# Fitting a minibinder to 4-carboxymuconolactone decarboxylase

Let's begin with the surface the binder covered on this bacterial enzyme, 4-carboxymuconolactone decarboxylase. It consisted of two helical stretches joined by a turn at a glycine. Most of its side chains were hydrophobic, with a few polar and charged ones among them.

Here is the target sequence: MTESMAARGDRIRREVLGDEHVDRSNQNASPFSKPVQDLVTEYCWGVAWGDDTLDRKTRSLLNIVMMVALNRRHELELHTKGALRNGVSPEEIQAALIQATIYCGVPAGMEGFRAAASVVDEEGR

And here is the starting binder, 65 residues long: SDEWDERIFAFIQKAFARIARAAGIDVNSPEWKAVEQAGVDDFEAWKQGDHTPTKQIELMLKLLH

Modelled complex:
Amino acid sequence: MTESMAARGDRIRREVLGDEHVDRSNQNASPFSKPVQDLVTEYCWGVAWGDDTLDRKTRSLLNIVMMVALNRRHELELHTKGALRNGVSPEEIQAALIQATIYCGVPAGMEGFRAAASVVDEEGR
Amino acid sequence: SDEWDERIFAFIQKAFARIARAAGIDVNSPEWKAVEQAGVDDFEAWKQGDHTPTKQIELMLKLLH
Repeated sequence: MTESMAARGDRIRREVLGDEHVDRSNQNASPFSKPVQDLVTEYCWGVAWGDDTLDRKTRSLLNIVMMVALNRRHELELHTKGALRNGVSPEEIQAALIQATIYCGVPAGMEGFRAAASVVDEEGR
Repeated sequence: SDEWDERIFAFIQKAFARIARAAGIDVNSPEWKAVEQAGVDDFEAWKQGDHTPTKQIELMLKLLH
């Protein structure tokens, strides 16, 4: 039985970010935002994350470093939690953040480490 | 908190020093001391709300290349 891309996207999103987050996001969707959420589920999660050329740990680390570069603290915290959920170690996150600091600068790195460290400490890791 | 930020900055600086040594850079050299000072300057700017400076990485990458 072949899983539809929408169903695959929902499954992968939940596996990476957790059911509580996805349920809350779905509960908060408006008639205006719902069609965009559906596209994100299918194309971001189903197509992109579902492509096994890069494993989930690698994709989570890419998102972490992109959120550092974009200074997106909330999304950085979200993807740090997702990375830990999918088996990325705190040491691997630190290494990714050092690389991001090298290419984005010390101020961006300070912000990135503050956000990620708060998540790692909260998770007891 | 200021202590938390200092610990993060120190961790970054230790990681940069490890990278420099692995690349064969003498971390006691005047050139590396300039890299360290640029980091302090970037950190001080960050503490004052200016997140734009990238001086440390500019100097460090010059030495690595």

Every structure and binding outcome we'll discuss was predicted by computer, and none was measured.

At the outset, the binder's first helix lay across both target helices, its second covered the target from Val106 to Arg114, and its third sat near the turn at Gly105. Each variant was built on the best design so far and compared with it.

## Around the target's Met110 and Arg114

We start in the binder's first helix with I8L, which ranked worse than the starting design. Ile8 had rested against the target's Met110, Phe113 and Arg114, and with leucine the binder could not be placed reliably. The two side chains are the same size, so the position of the branch may have mattered.

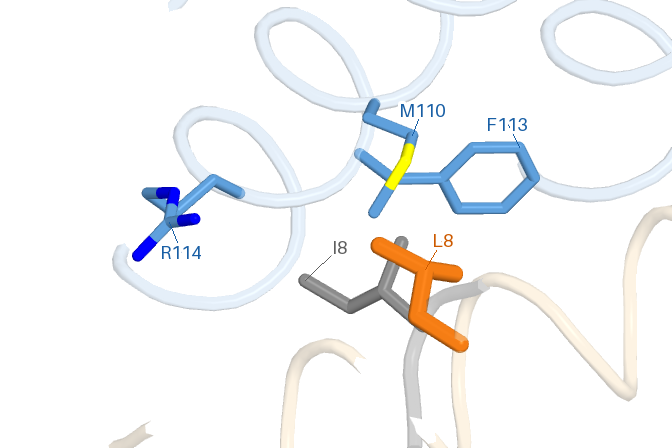
The binder's I8L mutation beside target Met110, Phe113 and Arg114, with the old side chain in gray, the new one in orange and target residues in blue. Dashes in these pictures mark polar contacts in a single prediction; the description keeps to bonds found in a majority of the models.

F43L, in the second helix, also ranked lower. Phe43 had leaned on the target's Met110, and the leucine variant's position on the target was uncertain. Aromatic rings pair well with methionine, and a smaller side chain perhaps could not supply that fit.

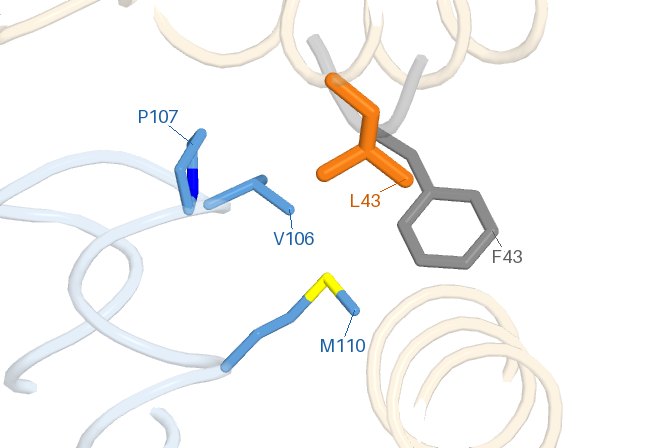
F43L in the binder, with target Val106, Pro107 and Met110.

Back in the first helix, D5E was predicted to destabilize the complex. Asp5 had formed a salt bridge with the target's Arg114. Glutamate kept the charge and added a carbon, yet gave no trustworthy arrangement of the two proteins, which hints that the extra length was unwelcome.

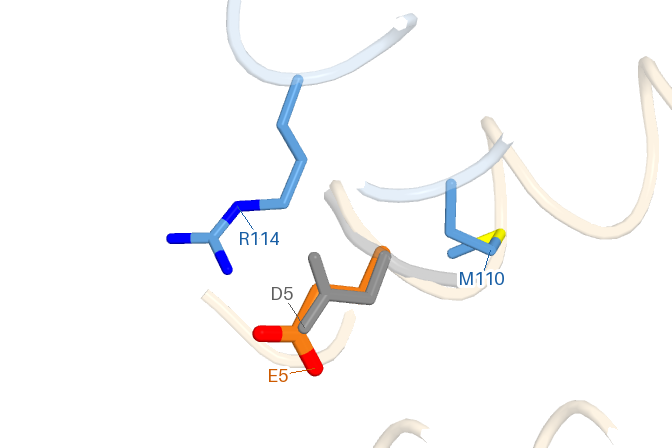
D5E in the binder, with target Met110 and Arg114.

## The glycine turn and its flanking helices

In the third helix, I57L ranked worse. Ile57 had sat against the target's Ile102 and Gly105. The new complex was too uncertain to inspect, so we can only suspect that leucine's shape suited the turn less well.

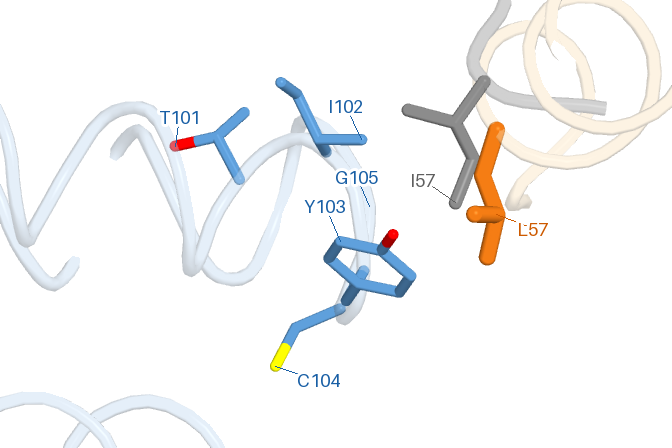
I57L in the binder, with the target from Thr101 to Gly105.

Pairing I8L with A15G, both in the first helix, sent the ranking far lower. Ala15 had touched the target's Ile98, and again no dependable placement emerged. Since I8L alone had cost less, glycine seemed to add harm, plausibly by removing a methyl contact and loosening the helix.

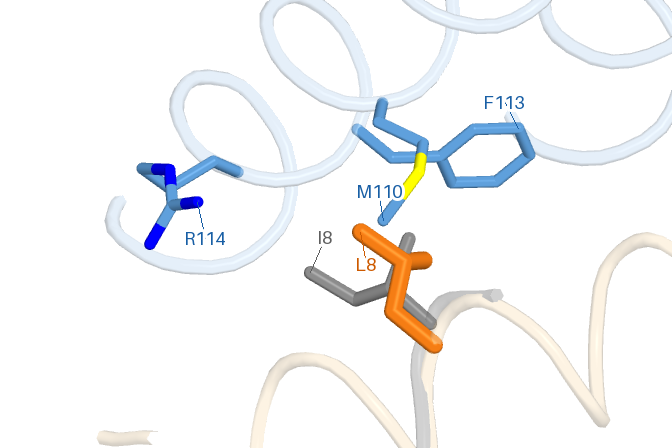
I8L from the paired variant, with target Met110, Phe113 and Arg114.

With D5N the ranking was about unchanged, and the starting design stayed in place. The salt bridge was gone, and Asn5 only grazed the target's Met110 and Arg114. Compare that with glutamate: keeping the side chain short apparently mattered more than keeping it charged.

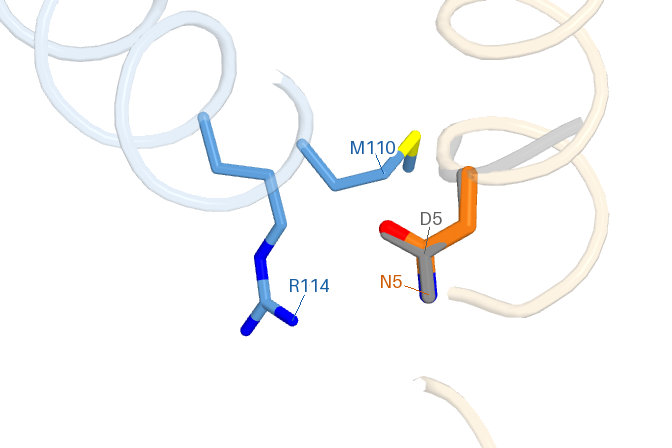
D5N in the binder, with target Met110 and Arg114.

I57R ranked far better and became the best design so far. Where isoleucine had met the target's Ile102 and Gly105, arginine lay along Tyr103, Cys104 and Gly105 and hydrogen-bonded to the backbone of Tyr103. Helix ends often expose carbonyl oxygens, which may be why a long hydrogen-bond donor suited this spot. The binder's Asp5, Thr54 and Leu61 also gained contacts, with the target's Met110, Pro107 and Tyr103 respectively.

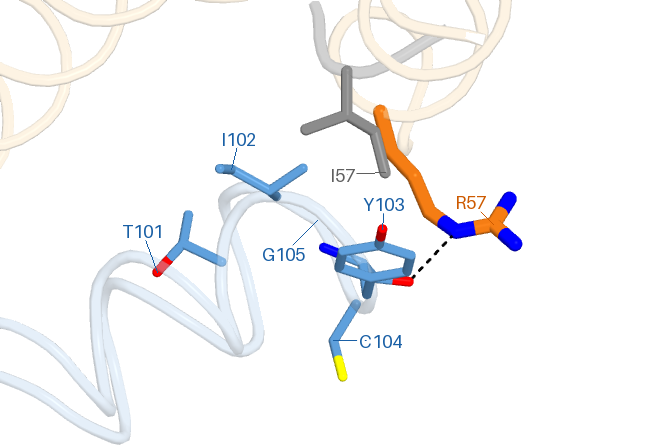
I57R in the binder, with the target from Thr101 to Gly105.

On that new background, I12S ranked lower. From the first helix, Ile12 had reached the target's Ile98, Thr101 and Phe113, whereas serine merely brushed Ile98. A small polar group probably left this largely hydrophobic patch underfilled.

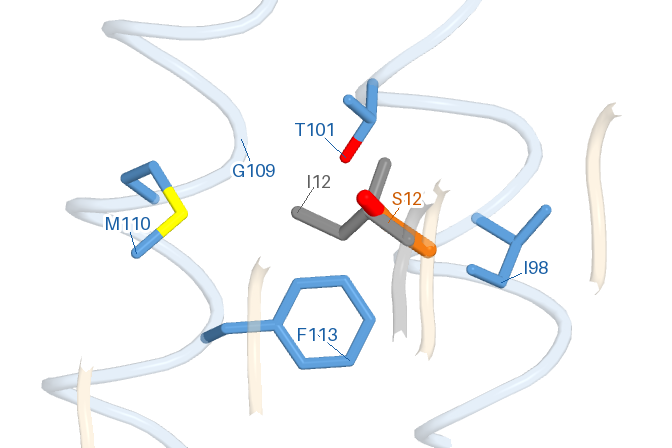
I12S in the binder, with target residues including Ile98, Thr101 and Phe113.

R57A was predicted to destabilize the complex. Alanine lost the hydrogen bond to the target's Tyr103 and only skimmed the turn, while the binder's Thr54 lost its contact with target Pro107. That fits the idea that arginine helped through its reach and its polar tip.

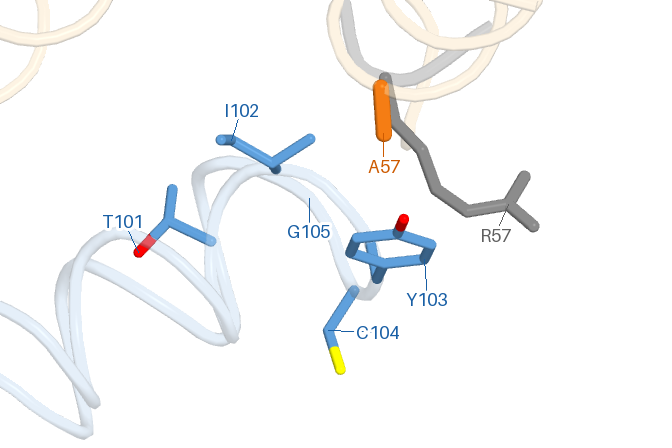
R57A in the binder, with the target from Thr101 to Gly105.

A15F, in the first helix, ranked worse as well. Both side chains met the target's Ile98, so the contacts alone don't explain the result. Taken with the glycine variant, it suggests a place suited to about a methyl group.

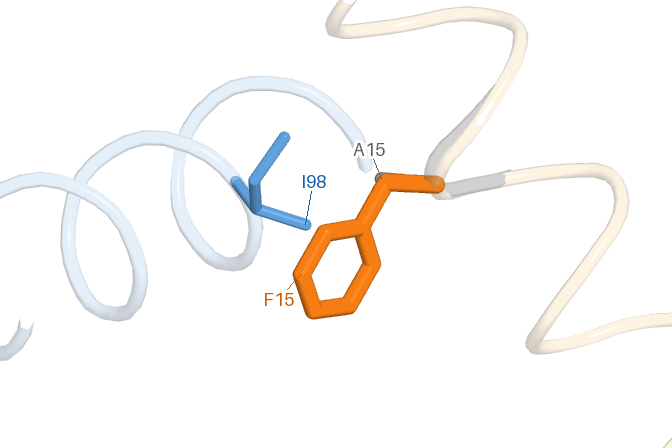
A15F in the binder, with target Ile98.

## Around the target's Val106 and Pro107

G39A in the second helix, together with T52S in the following loop, ranked higher, and both mutations were carried forward. Neither position had been in steady contact with the target; afterward Ala39 lightly touched its Val106, while Ser52 still had no steady partner.

Elsewhere, the binder's Phe9 gained a contact with target Met110, and its Gln56 a hydrogen bond to the backbone of Val106. The binder's His51 and Thr54 eased away from target Pro107, and Thr54 from Gly105 too. Alanine may have steadied the helix, but neither mutation was tried alone, so we can't assign the credit.

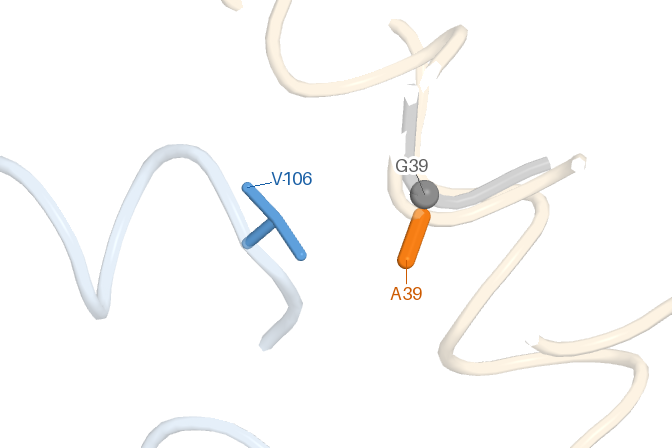
G39A from the paired variant, with target Val106.

I12M in the first helix, combined with D42L in the second, ranked far worse. Ile12 had covered the target's Ile98, Thr101 and Phe113, and Asp42 had lain against Val106. The variant had no reliable binding position, and either mutation, or both, could have been responsible.

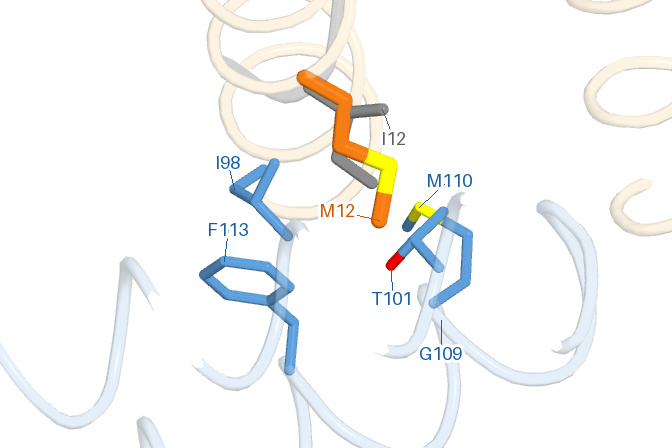
I12M from the paired variant, with target residues including Ile98, Thr101 and Phe113.

W46I and M60E, in the second and third helices, were together predicted to destabilize the complex greatly. Trp46 had spanned the target's Pro107, Met110, Glu111 and Arg114, with a hydrogen bond to Glu111; isoleucine reached only Val106 and Pro107. Glu60 kept methionine's contact with target Ile102, but set a charge against that hydrophobic side chain.

The binder's Ile8 also lost target Arg114 and its His51 lost Glu111, although its Phe16 gained Ile98. Both the missing ring and the new charge were plausible causes.

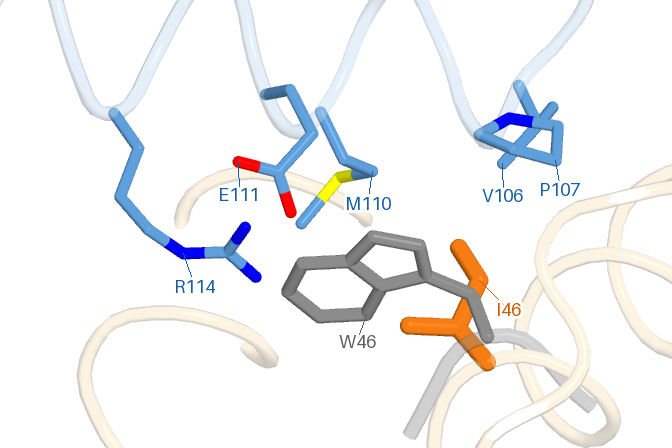
W46I from the paired variant, with target Val106, Pro107, Met110, Glu111 and Arg114.

T54V, in the loop before the third helix, ranked about level with the best design so far and was not kept. Threonine had made only faint contact with the target's Cys104, Gly105 and Pro107. Valine settled against Pro107, as did the binder's His51, but the closer contact brought no clear advantage.

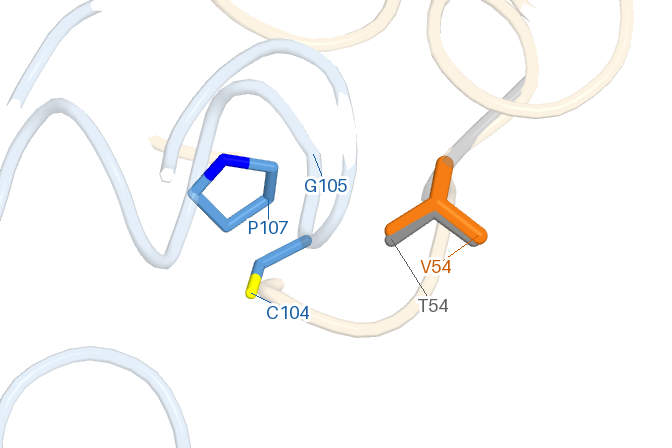
T54V in the binder, with target Cys104, Gly105 and Pro107.

## Along the binder's first helix

F16M left the ranking essentially where it was, and phenylalanine stayed. Phe16 had touched the target's Thr101 and Ile102, while methionine kept only Ile102. The binder's Ile12 also lost Thr101, but its Thr54 regained target Gly105 and Pro107. Another sizeable hydrophobic side chain apparently served about as well.

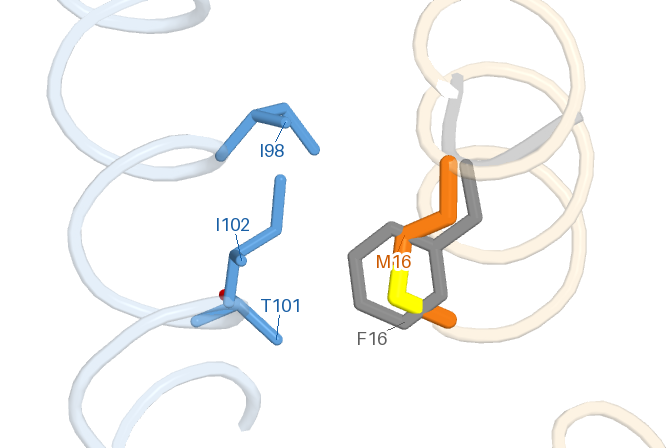
F16M in the binder, with target Ile98, Thr101 and Ile102.

W4Q was predicted to stabilize the complex and was kept. Trp4 had rested on the target's Ala117, whereas glutamine hardly reached Ala117 and Asp121, and the binder's Thr54 regained target Pro107. The local contacts don't explain the gain, though a polar side chain may have suited this edge of the interface.

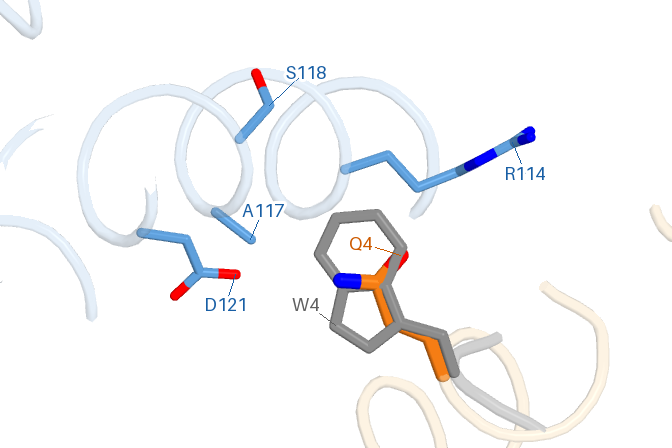
W4Q in the binder, with target Arg114, Ala117, Ser118 and Asp121.

## The interface as a whole

The best design overall carried W4Q, G39A, T52S and I57R. It ranked far higher than the start, and its interface was predicted with confidence.

Here is its sequence: SDEQDERIFAFIQKAFARIARAAGIDVNSPEWKAVEQAAVDDFEAWKQGDHSPTKQRELMLKLLH

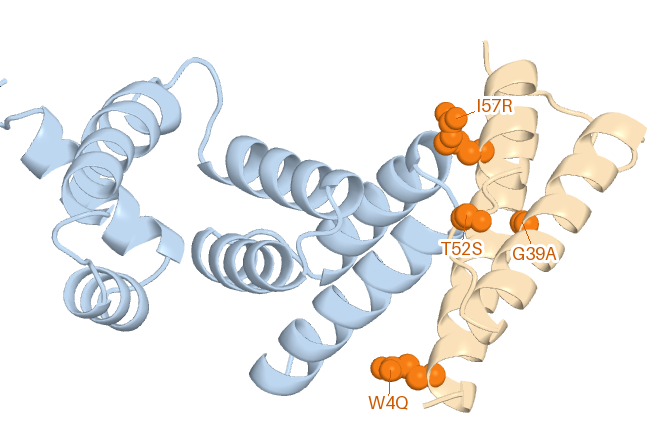
The final complex, with the target in pale blue, the binder in pale orange and side chains that differ from the start as orange spheres.

So what does this target want from a binder? The predictions favored a closely fitted hydrophobic face, with the binder's Ile8, Ile12 and Phe43 covering the target's Ile98, Met110 and Phe113, and a small Ala15 beside Ile98. The binder's Phe9, Phe11 and Phe16 extended that face. Its Trp46 offered a broad ring and a hydrogen bond to target Glu111, though it was never changed alone.

At the target's turn, they favored arginine at binder position 57. In the final model it still lay along target Tyr103, Cys104 and Gly105, but its earlier hydrogen bond was no longer evident. Nearby, the binder's Gln56 hydrogen-bonded to the backbone of target Val106, and its His65 to Tyr103. At the margins, the predictions favored a binder with Gln4, the pair Ala39 and Ser52, and a short polar residue at position 5.

They argued against leucine at binder positions 8, 43 and 57, serine at 12, glutamate at 5, and phenylalanine or probably glycine at 15, as well as the pairs I12M with D42L and W46I with M60E. On this surface, even a conservative swap often ranked lower, so match the shape of each side chain as carefully as its chemistry.